Interviewer: The target is a bacterial coenzyme Q-binding protein with a COQ10 START domain: MKKTTLHNQWLVKAPVEDVFRLITDFEQFPKHFPKVAKSIQIKKQEGNYLEMDAIVGSFGKEFPVRMKTEILSGKGFISDNDSFKFGTSGHEELLLSKHPDGTLIDYTYRVSIHKAWLRIVATPLIRWYSMKYWEKAVINELKKALEK

The starting binder is a nanobody: QVQLQESGGGLVQPGGSLRLSCAASGFTFSEYYMYWVRQAPEKGLEWVSTINYDGDFKYYKDSVKGRFTVSRDNAKNTLYLQMNSLKPEDAAQYYCAKSGYNFDDSSSSSSLFGYRGQGTQVTVSS

Where do they meet?

Designer: Mainly on the target's strands, where hydrophobic L72, I78 and L95 lie among charged residues such as K68, D80, E93, D106 and R110. Numbering is sequential along each chain. All structures and binding verdicts here are computed rather than measured.

Interviewer: Our template, the best design so far, begins as that nanobody. What does E31Q/S108L/L112Q do?

Designer: Predicted affinity is lower, with no reliable pose. In the template, CDR1's E31 backbone hydrogen-bonds to target R110, while in CDR3, S108 grazes target K68 and L112 nestles against target K68, T69, E70, I78 and D80. A polar glutamine may spoil that packing, though any of the mutations could be responsible.

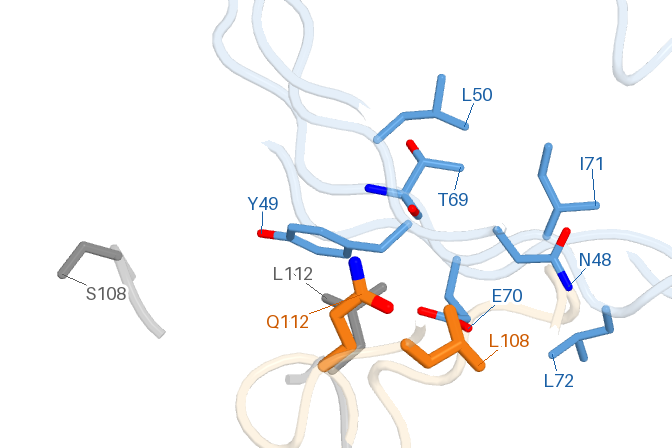
L112Q and S108L overlaid on the template's pose, with old side chains gray, new ones orange, and target residues including Y49, T69 and E70 blue. Throughout, dashed lines are the polar contacts of just the one model drawn; the description keeps to bonds found in a majority of the models.

Interviewer: And Y53G/Y101F?

Designer: The mutant is less likely to bind, by the model, and its placement is uncertain. It removes a CDR2 ring that brushes target H7 and R110, plus the hydroxyl of CDR3's Y101, which rests on target S89.

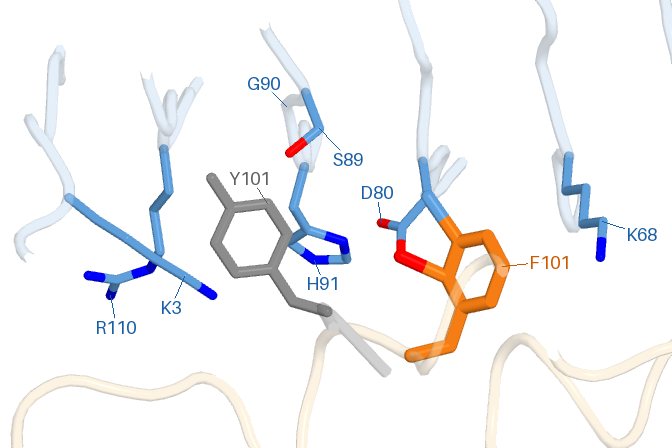
Y101F near target D80, S89 and H91.

Interviewer: What about Y32F/N52S?

Designer: Predicted affinity drops, and no dependable pose emerges. CDR1's Y32 only grazes target R110 and CDR2's N52 has no steady partner, so the contacts don't explain it.

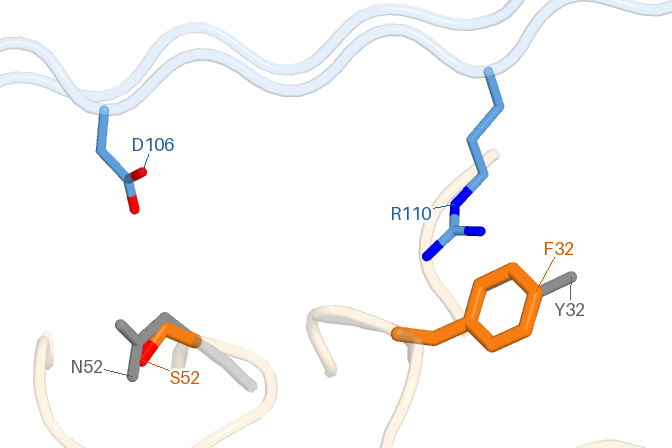
Y32F and N52S overlaid on the template's pose, near target D106 and R110.

Interviewer: F57Y?

Designer: Binding is less likely, by the model. CDR2's F57 leans on target Q9. Tyrosine's hydroxyl lengthens a rigid side chain and may fit poorly, but there is no trustworthy pose to check.

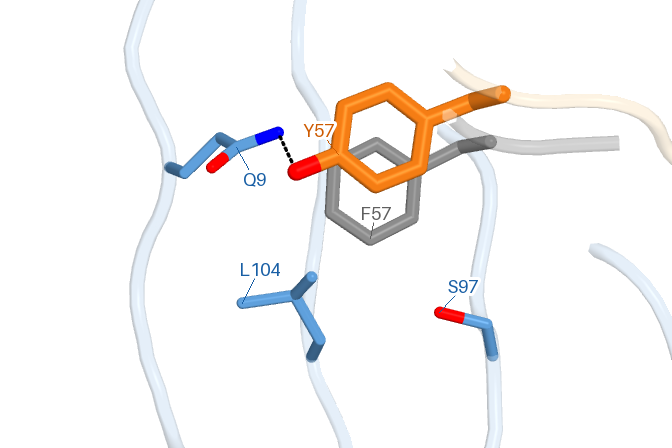
F57Y beside target Q9, S97 and L104.

Interviewer: How does D56N/Y101G fare?

Designer: Predicted affinity is higher, making this the new template. Position 56 in CDR2 has no steady contact either way. G101 gives up the ring's packing on target S89, while neighbouring N102 now meets target K68 and hydrogen-bonds to target D80. Glycine may let CDR3 settle differently.

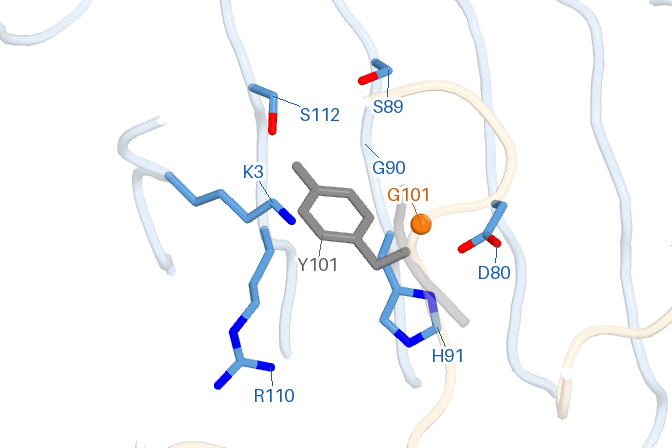
Y101G near target D80, S89 and H91.

Interviewer: Y53S/L112A?

Designer: Predicted affinity is about level, so the template stays. Binder position 53 remains peripheral. A112 keeps target T69, E70 and I78 but loses leucine's wider reach, and two CDR3 hydrogen bonds disappear. The central packing may be enough.

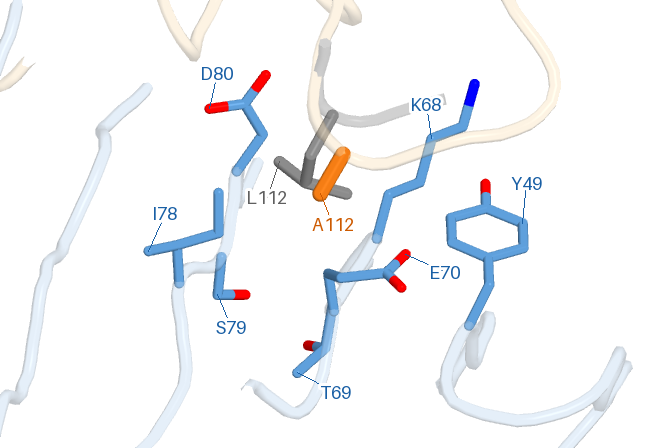
L112A among target Y49, T69, E70 and I78.

Interviewer: What happens with Y35M/G100S?

Designer: The model makes binding far less likely and finds no convincing pose. CDR1's Y35 covers target I78 and hydrogen-bonds to target E93, a bond methionine cannot replace. That is a plausible cause, although CDR3's G100, skimming target D80 and H91, changes too.

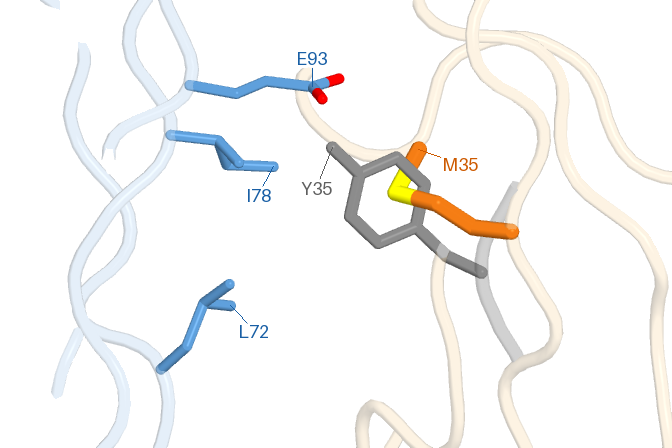
Y35M beside target L72, I78 and E93.

Interviewer: And F57Q/Y59I in CDR2?

Designer: There is little change in predicted affinity, and neither mutation is kept. Position 57 trades target Q9 for D106, while I59 retains target L95 and adds K75. Binder N102 loses its packing on target K68, so gains and losses may cancel.

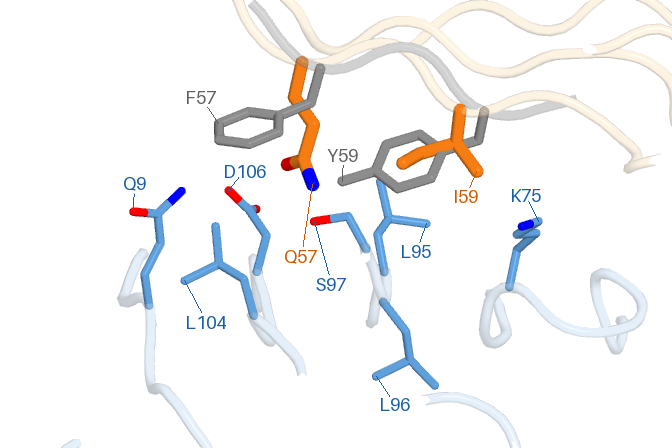
Y59I and F57Q near target Q9, K75, L95 and D106.

Interviewer: G100N/S108G/S109P in CDR3?

Designer: This mutant is more likely to bind, by the model, and becomes the template. N100 reaches target H91 and R110. Position 108, previously unengaged, bonds through its backbone to target Y49, and P109 rests on that ring. Target K68 exchanges its bond to binder S109 for bonds to the D104 and S106 backbones and a salt bridge with D104, although binder N102 loses contacts. Glycine and proline may favor a turn that fits here.

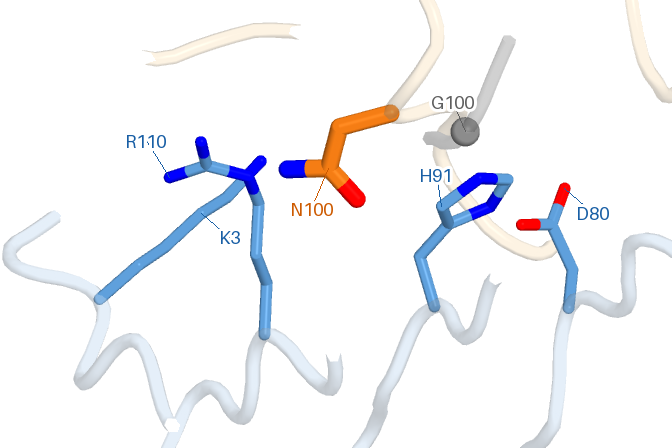
G100N near target D80, H91 and R110.

Interviewer: F113M?

Designer: Predicted affinity is far lower, without a credible pose. CDR3's F113 sits against target I78. Methionine is also hydrophobic, so the ring's shape or rigidity probably matters.

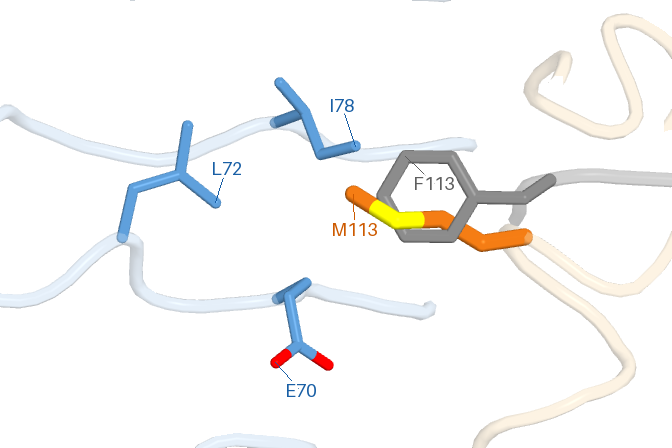
F113M beside target E70, L72 and I78.

Interviewer: What does G108I do?

Designer: It sharply lowers predicted affinity. The backbone bond to target Y49 disappears, along with the loop's salt bridge to target K68 and hydrogen bonds to target K68 and K44. Branched isoleucine probably cannot adopt glycine's turn.

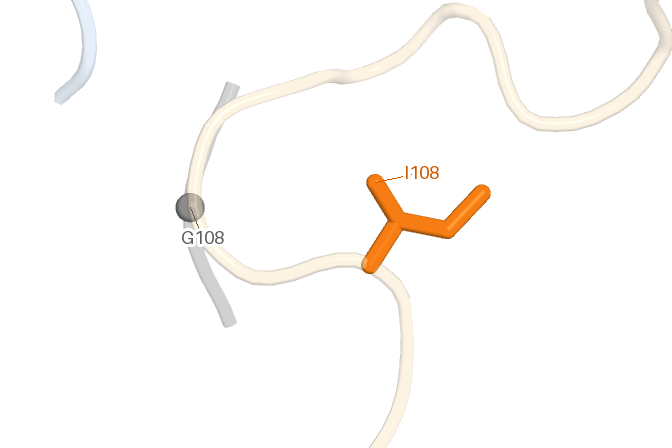
G108I with the old binder overlaid on the new pose, and no target residue close enough to draw.

Interviewer: Y33S/F57N/G114A?

Designer: Predicted affinity rises, and all three mutations enter the template. CDR1's Y33 lies on target E93 and L95 and bonds to target D106. In the mutant, S33 hydrogen-bonds to target E93, while N57 leaves target L104 to bond with D106. Small polar groups seem to suit these acids. Binder Y32, Y35 and G108 also gain hydrogen bonds, E31 loses one, and CDR3's position 114 still lacks a steady partner.

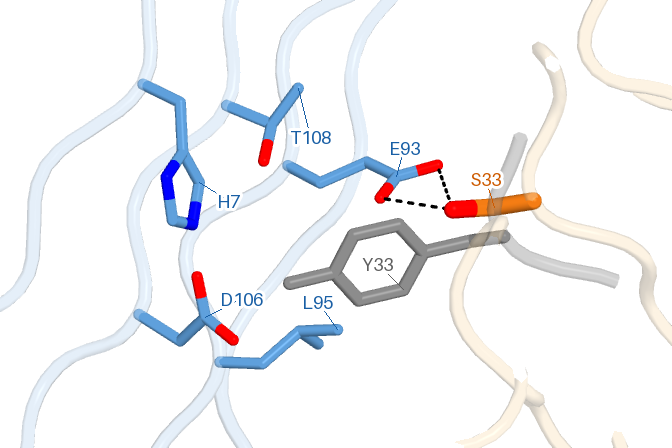
Y33S near target E93, L95 and D106.

Interviewer: How about D104K/D105S in CDR3?

Designer: By the model, binding is about as likely, so the template stands. Salt bridges to target K68 and R66 vanish, but new hydrogen bonds from binder E31 and S99 to target R110 and H91 may compensate.

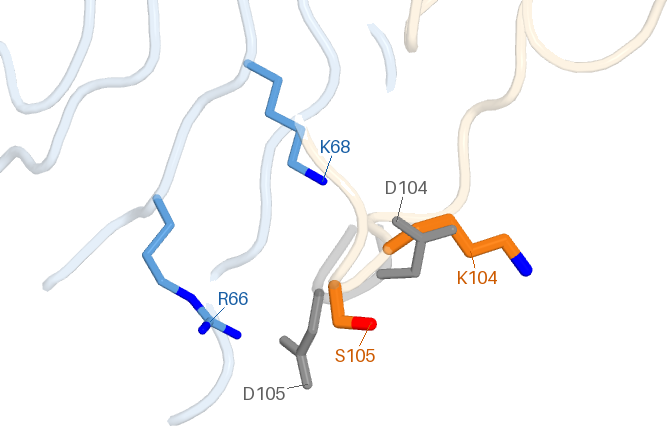
D104K and D105S beside target R66 and K68.

Interviewer: N100L/F103Y/S106Y, in the same loop?

Designer: Predicted affinity falls steeply. L100 loses asparagine's contact with target D80, although Y103 keeps much of phenylalanine's packing and Y106 adds contacts with target Y49 and D80. Binder Y32 and Y35 lose hydrogen bonds, and binder D104 approaches the like-charged target D82. The added bulk may displace the loop.

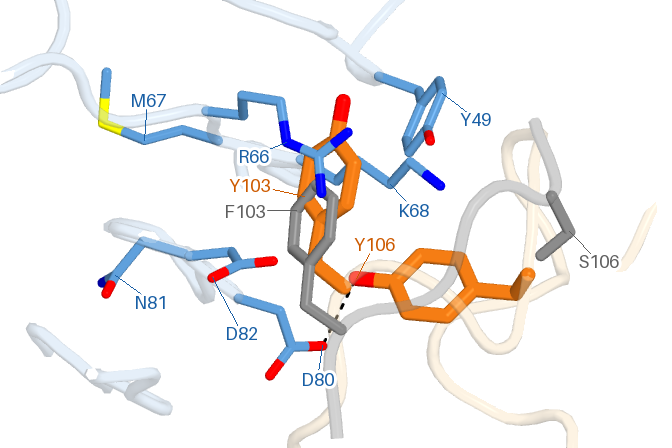
F103Y and S106Y among target Y49, R66, K68 and D80.

Interviewer: And G101H/D104K/P109L?

Designer: Binding becomes much less likely in the model, with no settled pose. Binder G101 lies close to target S89, G90 and H91, so histidine may crowd it, while leucine replaces the proline on target Y49. D104K removes a salt bridge but is tolerated alongside D105S, making it a weaker suspect.

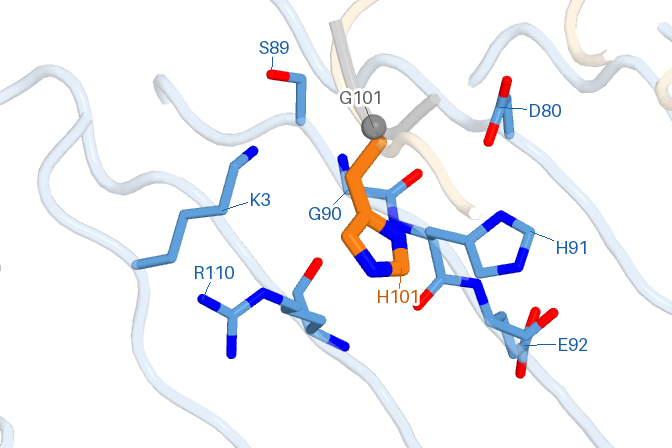
G101H overlaid on the template's pose, near target S89, G90 and H91.

Interviewer: N57F/G101Y/G108S?

Designer: Predicted affinity is far lower, and the pose is unresolved. These are all starting residues, but their surroundings have changed. F57 cannot keep the side-chain bond to target D106, Y101 restores bulk, and S108 may disturb backbone bonds to target Y49 and E51.

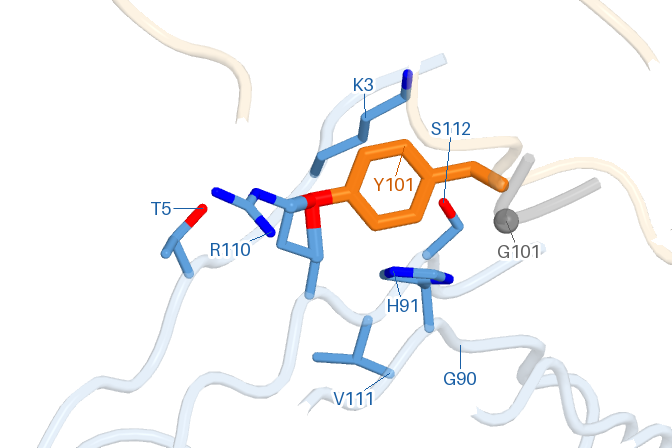
G101Y near target K3, H91 and R110.

Interviewer: What about T50I?

Designer: Higher predicted affinity makes it the template. CDR2's T50 only brushes target L72 and L95, whereas isoleucine packs against L95, probably a better match for this hydrophobic patch. Binder Y59 gains a hydrogen bond to target D106, though binder D105 and F113 lose contacts with target R66 and E70.

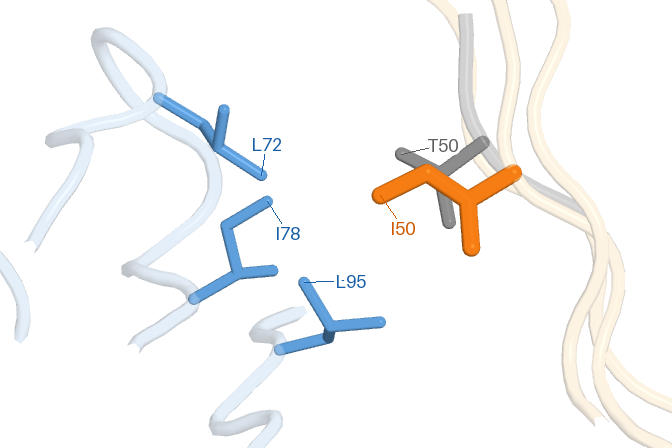
T50I beside target L72, I78 and L95.

Interviewer: Which design is best overall?

Designer: The one carrying Y33S/T50I/D56N/F57N/G100N/Y101G/S108G/S109P/G114A, with a confidently modelled interface and far higher predicted affinity than the start: QVQLQESGGGLVQPGGSLRLSCAASGFTFSEYSMYWVRQAPEKGLEWVSIINYDGNNKYYKDSVKGRFTVSRDNAKNTLYLQMNSLKPEDAAQYYCAKSNGNFDDSSGPSSLFAYRGQGTQVTVSS

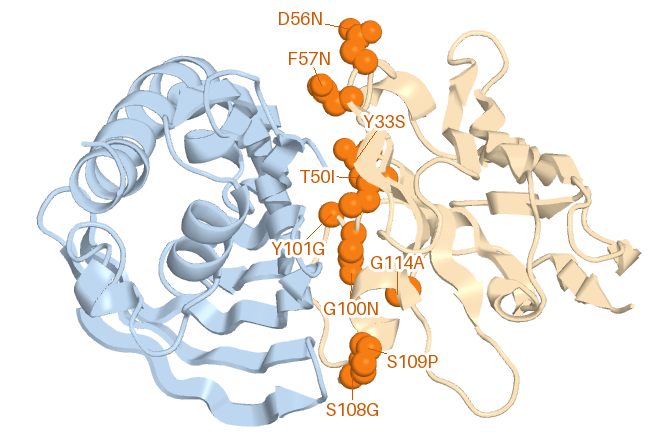
The final complex, with the target pale blue, the binder pale orange and side chains that differ from the start as orange spheres.

Interviewer: So what does this target want from a binder?

Designer: The predictions favor hydrophobic cover over target L72, I78 and L95, supplied by binder W47, I50, Y59 and an aromatic F113. Beside it, they favor hydrogen-bond donors, with binder S33 and Y35 facing target E93, and binder N57 and Y59 facing target D106.

In CDR3, they favor F103 and L112 packing around target K68, a small residue at 101, and a G108–P109 turn against target Y49. Alanine at 112 and loss of the acids at 104 and 105 appear tolerable.

They argue against binder isoleucine at 108, methionine at 113 and, in the starting design, tyrosine at 57. Bulk at 101 and loss of Y35 also look unfavorable, though that evidence comes only from combined mutations.